# Mutating a minibinder against a large polyvalent protein associated domain

Our starting design was an 88-residue minibinder with three helices, the first of which lay across the strands and loops of its target, a large polyvalent protein associated domain-containing protein. Every structure here was predicted, and every statement about binding was inferred from those predictions, with nothing measured.

Target sequence: MAYMNKEKKAKIVEAVKAVLPKGWKATFAIRHYSTIVCTIRSGPFDLVSKMDHKSVKEGYPDGFTYININHYHAHTYSSDKEFTATLEKIINALNTDNYDRSDIMTDYFNVGHYIDLQFGSWDKPFKNSAA

Starting design: DRAREILDEKFAHLYHRFKNLFADFLPFNAGDGALLAEFRAYKDKMEAALERRERHPSDLEPDEQAYRDLRREFYRLRRQYPEILAAQ

Near one end of helix 1, the binder's E9, A12 and H13 faced the target's N-terminus, F109 and Y114. Farther along, binder K19 formed a salt bridge with target D116, and binder N20, A23 and D24 gathered around target N70. Helix 2 reached the target's W122 and H32, and helix 3 its D107.

## E9R

With E9R in place, the binder was predicted to bind the target worse. The glutamate in helix 1 had touched the target's M1, A2 and F109 and hydrogen-bonded to the backbone of A2. The variant could not be placed reliably, so blaming the charge reversal was only an inference.

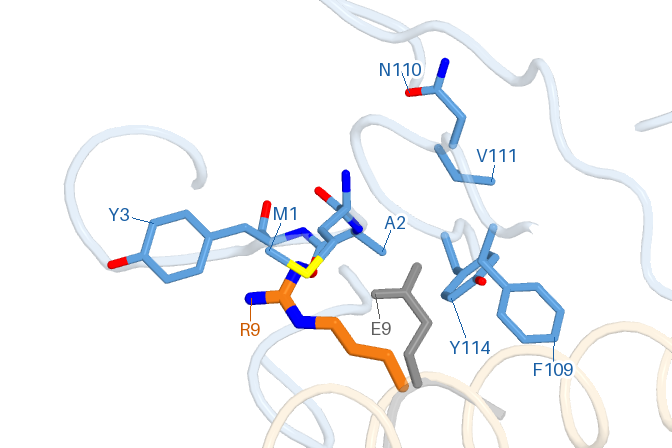
E9R near target M1, A2, F109 and Y114, with the old side chain gray, the new one orange and target residues blue. Only one of the repeated predictions is pictured each time, with dashes for its possible hydrogen bonds; only those that persist from model to model count as bonds in the text.

## Y67H

The modelled complex bearing Y67H was likely far looser than the starting one. This helix 3 tyrosine had hydrogen-bonded to target D107. The shorter histidine may have failed to span that distance, although no trustworthy pose emerged to show it.

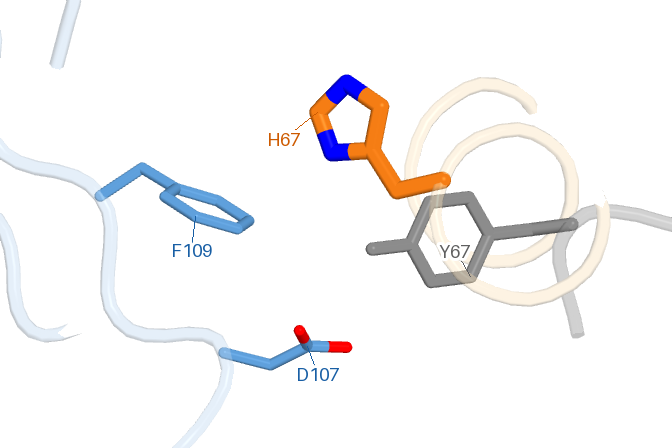
Y67H laid onto the earlier design's pose, beside target D107 and F109.

## N20L

N20L was, in summary, a large predicted improvement, and it became the working design. Midway along helix 1, the asparagine had contacted only target N70, with a hydrogen bond from the binder's backbone. Leucine gave up that bond but nestled against the target's N70, Y72 and F109, plausibly because a nonpolar side chain suited those aromatic rings. The pose also shifted: binder D8 gained a hydrogen bond to target H32, and binder H16 met target F109.

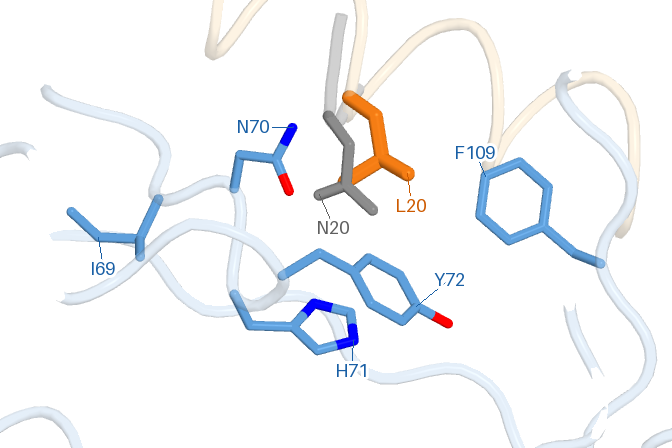
N20L among target N70, Y72 and F109.

## F28D

The F28D variant was expected to lose affinity relative to the working design, which now carried N20L. Late in helix 1, phenylalanine had only grazed target S55, whereas aspartate hydrogen-bonded to it through the binder's backbone. Elsewhere, binder L20 left target F109 and binder R78 lost its salt bridge to target D107, which may have outweighed the new bond.

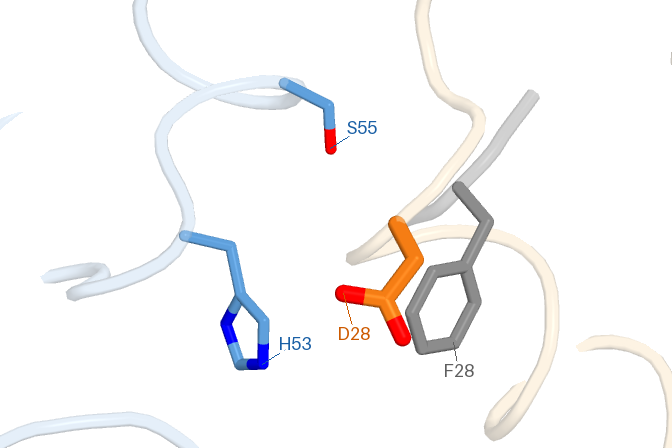
F28D beside target H53 and S55.

## E9R on the N20L background

With E9R added to the working design, predicted binding was far worse. Here the glutamate had hydrogen-bonded to both the target's A2 backbone and Y114, while arginine kept only the contact with target M1. Both tests of this mutation were consistent with a need for a hydrogen-bond acceptor, which arginine's side chain could not supply.

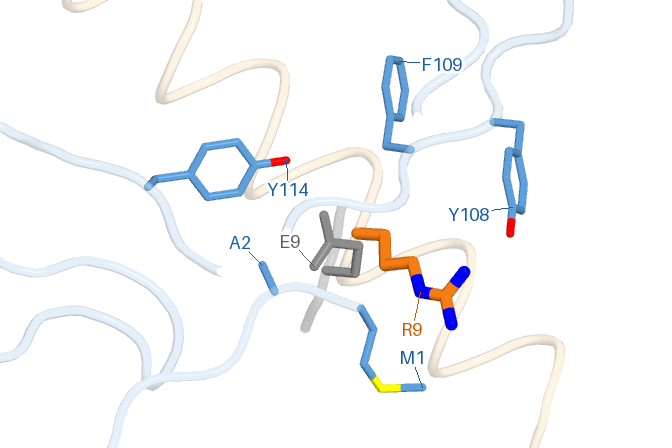
E9R with target M1, A2, F109 and Y114.

## A30I

The complex bearing A30I was modelled as much looser than that of the working design. In the loop after helix 1, alanine had rested against target Y60; isoleucine met the target's G59, P61 and F64 instead. The binder also lost its D8 bond to target H32, so the extra bulk may have disturbed how the whole helix sat.

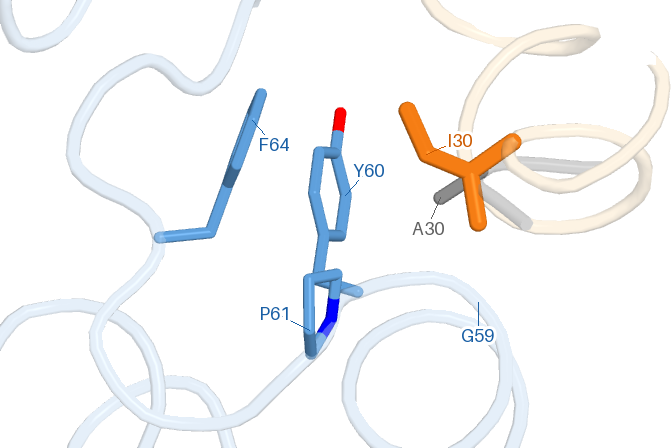
A30I near target G59, Y60, P61 and F64.

## D8N

D8N amounted to a large computed setback. The helix 1 aspartate had hydrogen-bonded to target H32, but asparagine merely brushed target M1, in a shifted pose. Since the two side chains are nearly the same size, the result suggested that the carboxylate itself mattered to the histidine.

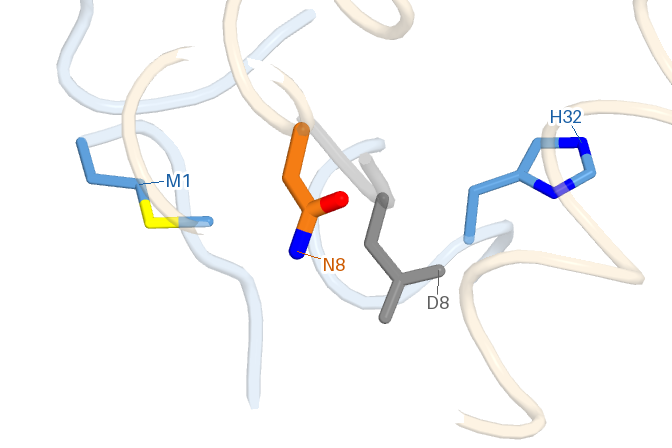
D8N with target M1 and H32.

## F11A

The F11A variant was predicted to lose a great deal of affinity. This helix 1 phenylalanine had only skimmed target H32, and alanine made no lasting contact, a difference too small to explain the result. The pose moved, however, so the ring may have supported the binder's own shape.

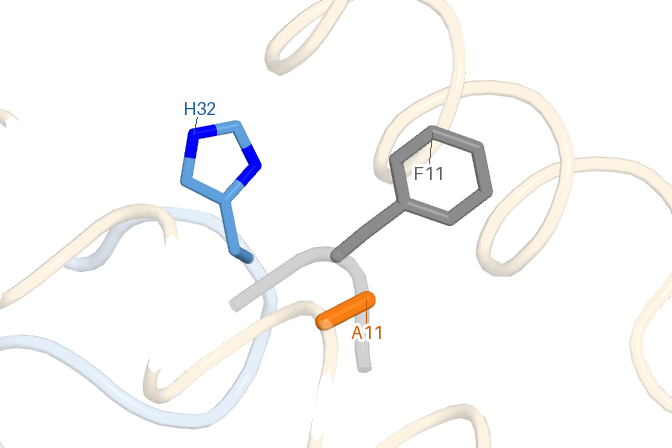
F11A beside target H32.

## R40M

With R40M in place, the binder was expected to bind much more weakly. From helix 2, arginine had lain against target W122 and formed a salt bridge with target D123. Methionine held neither, and the pose changed. A long, uncharged side chain was apparently not enough, even beside tryptophan.

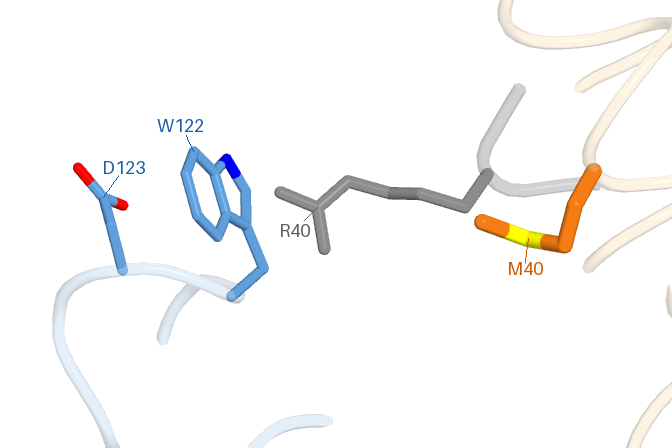
R40M near target W122 and D123.

## A12E

The predicted complex with A12E was far looser than the working design's. The small alanine in helix 1 had sat against Y114, on a target strand. Glutamate hydrogen-bonded to target S34 instead, and the binder shifted, suggesting that a larger, charged group did not fit against the ring.

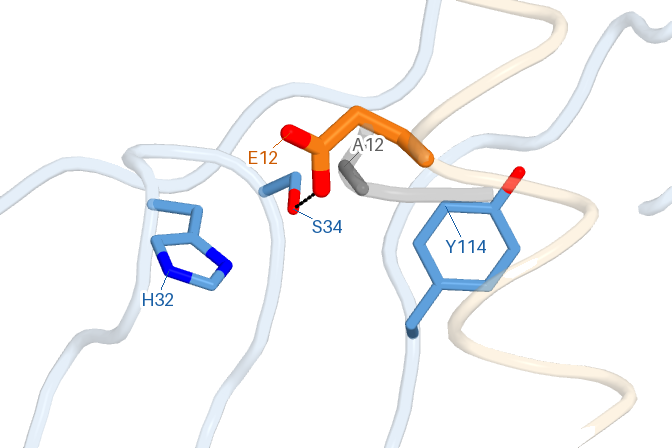
A12E among target H32, S34 and Y114.

## H13V

H13V came out as a roughly neutral change in the predictions and was not kept. The helix 1 histidine had contacted target F109 and Y114 and hydrogen-bonded to the F109 backbone, while valine hardly reached either. Binder K19 also lost its salt bridge to target D116. The contacts did not explain why these losses cost so little.

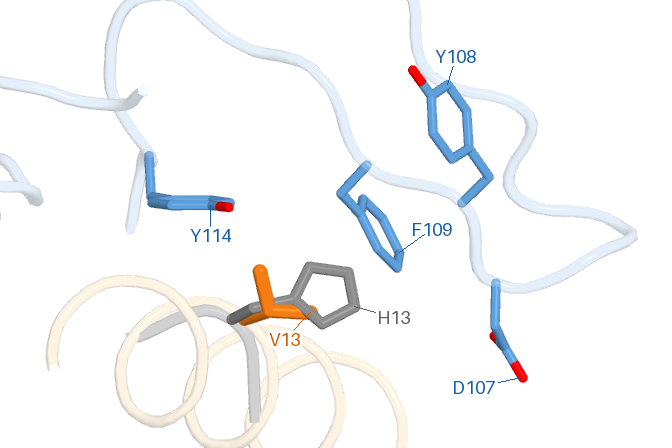
H13V beside target F109 and Y114.

## E5L

The E5L variant was computed to lose much of its affinity. Early in helix 1, glutamate and leucine both touched target M1, so the local contact offered no explanation. The cost may have been indirect, since binder D8 parted from target H32 and binder H16 from target F109.

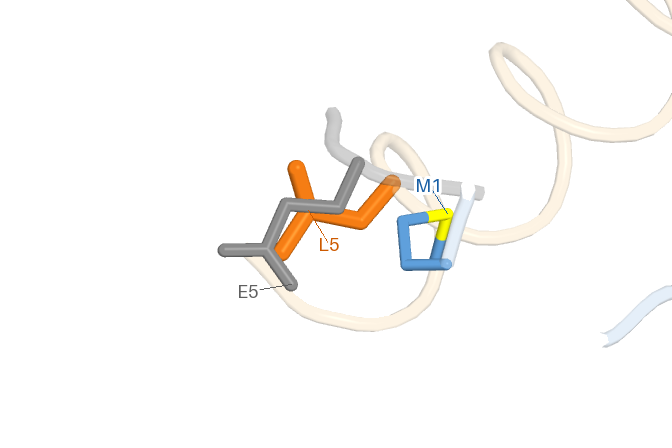
E5L next to target M1.

## R17N

With R17N, the modelled binder held the target less well. Arginine had extended from helix 1 to lie along target F109 and form a salt bridge with target D107. Asparagine made only glancing contact with target I104, presumably lacking both the reach and the charge for that acidic loop.

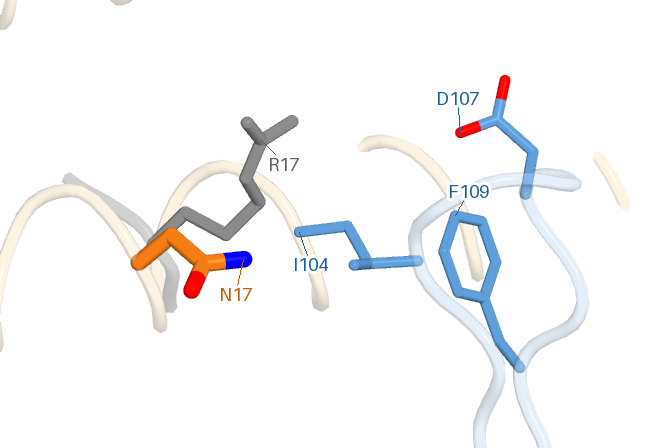
R17N with target I104, D107 and F109.

## R40K

The complex bearing R40K was expected to be far looser than the working design's. Lysine preserved the positive charge, yet it lost target W122 and D123 as methionine had, and again the pose moved. Together, the two designs pointed to arginine's flat guanidinium group, which can lie on an aromatic ring while pairing with a carboxylate.

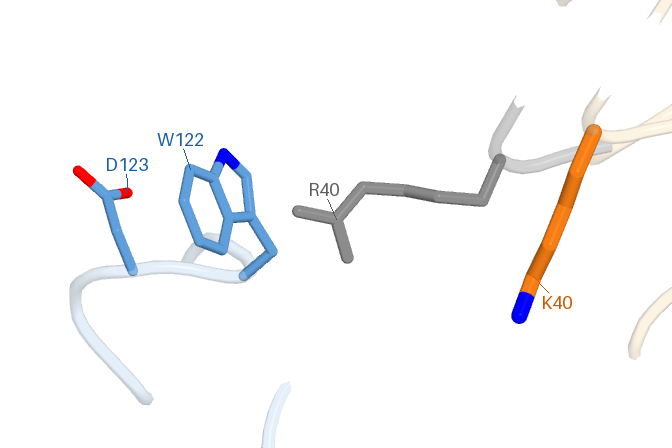
R40K beside target W122 and D123.

## F22A

The prediction for F22A was a major setback. From helix 1, phenylalanine had fitted against the target's Y66, N68 and W122. Alanine retained just a faint touch on N68, and binder K19 lost its hydrogen bond to target Y66. Removing the ring probably left a gap between the target's aromatic side chains.

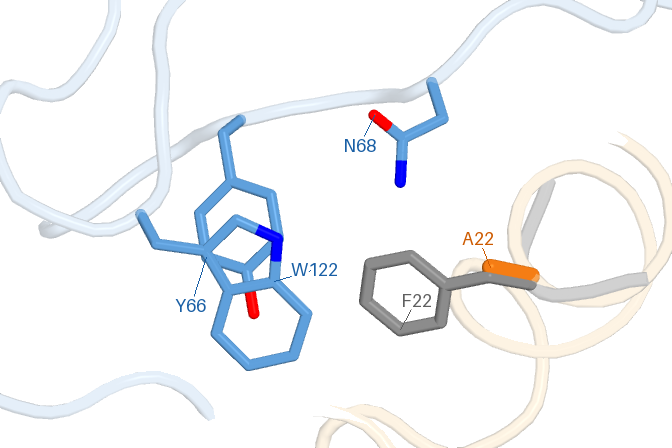
F22A among target Y66, N68 and W122.

## R53K

The R53K variant was predicted to lose affinity. This helix 2 arginine had scarcely reached target H32, and lysine found no steady partner. Contacts around that histidine rearranged, with the binder's Y15 and E47 arriving and its D8 leaving, so the effect may have been indirect.

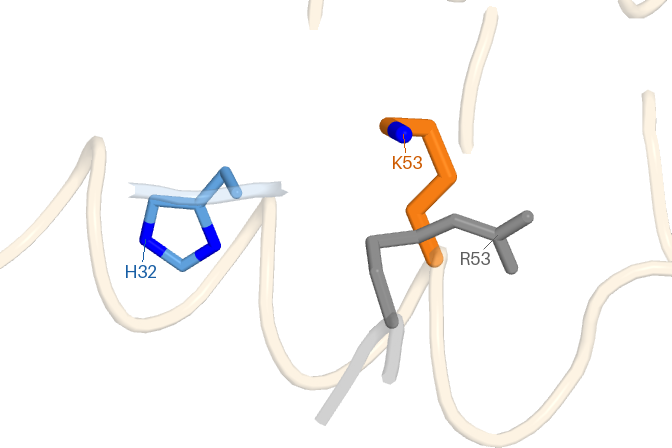
R53K near target H32.

## D24Q

With D24Q in place, computed binding was much worse. The aspartate in helix 1 had hydrogen-bonded to target N70. A short, charged acceptor may have suited that amide better than a longer, neutral one, but the variant's placement was too uncertain to tell.

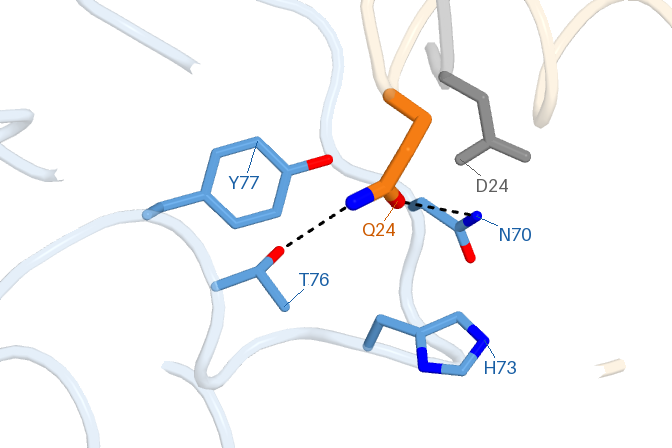
D24Q with target N70, H73, T76 and Y77.

## L26Q

The modelled complex bearing L26Q was likely tighter, and the mutation joined N20L in the working design. Late in helix 1, leucine had only brushed the target's V56, Y60 and Y66. Glutamine hydrogen-bonded to target Y60 and N68 and to the backbone of target Y66 and N68. Its amide, both donor and acceptor, probably satisfied polar groups that leucine could not. Nearby, the backbone of binder N29 and A30 gained hydrogen bonds to target S55.

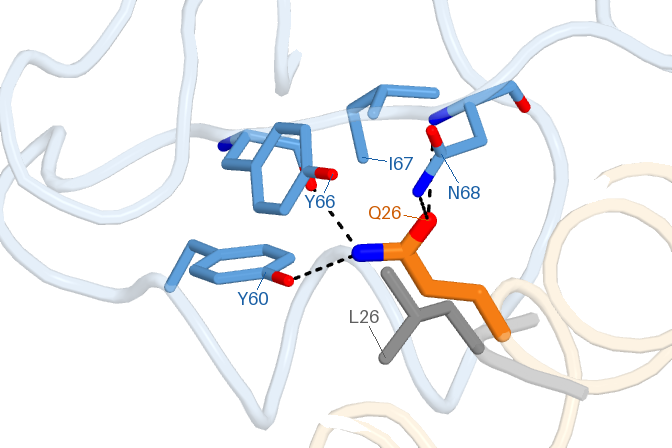
L26Q among target Y60, Y66, I67 and N68.

## K10R

Against the working design with N20L+L26Q, K10R was a large predicted setback. The helix 1 lysine had made no persistent contact, whereas arginine touched target F109 and engaged target D107 through a salt bridge and a bond to its backbone. But the pose shifted, breaking the bonds from binder D8 to target H32 and from binder E9 to target Y114, and bringing binder K19 near the similarly charged target R31. The local gain seemed to come at the expense of the wider interface.

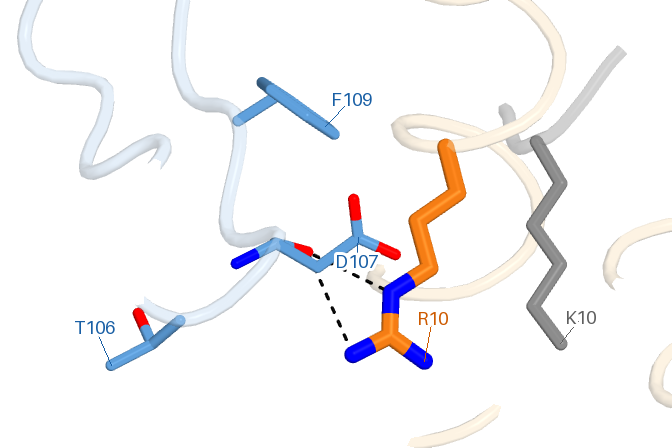
K10R beside target T106, D107 and F109.

## N20L+L26Q

The best design overall carried N20L+L26Q. It was predicted to bind far better than the starting design, with a confidently modelled interface.

Final design: DRAREILDEKFAHLYHRFKLLFADFQPFNAGDGALLAEFRAYKDKMEAALERRERHPSDLEPDEQAYRDLRREFYRLRRQYPEILAAQ

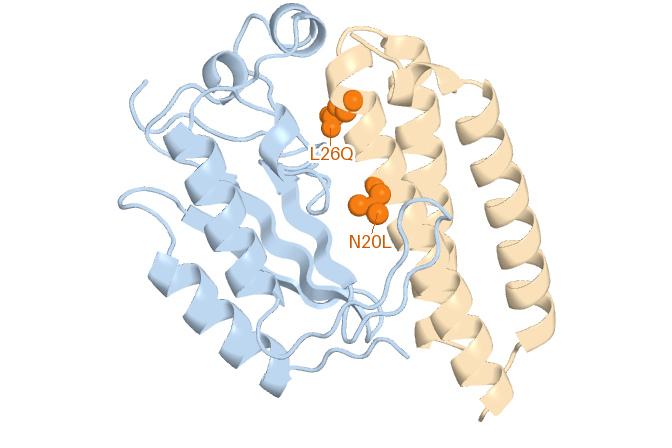
The whole final complex, with the target pale blue, the binder pale orange and the N20L and L26Q side chains as orange spheres.

## What this target wanted from a binder

The predictions favored an interface carried mainly by helix 1, with side chains matched to each patch beneath it. Against the target's aromatic rings, they favored nonpolar residues: leucine at binder position 20 by Y72 and F109, phenylalanine at 22 by Y66 and W122, and a small alanine at 12 by Y114. Where the target offered backbone and polar groups, around Y60, Y66 and N68, they favored glutamine at 26.

Around that core, the preferred binder residues were acidic at 8, 9 and 24, hydrogen-bonding to the target's H32, A2, Y114 and N70. Arginine was preferred at 17 and 40, where the target set an acidic residue beside an aromatic one: D107 with F109, and D123 with W122.

The predictions argued against adding bulk at binder positions 12 and 30, treating lysine and arginine as interchangeable, or assuming that peripheral residues such as the binder's E5 and F11 were free to change. They favored new contacts that left the rest of helix 1 well seated.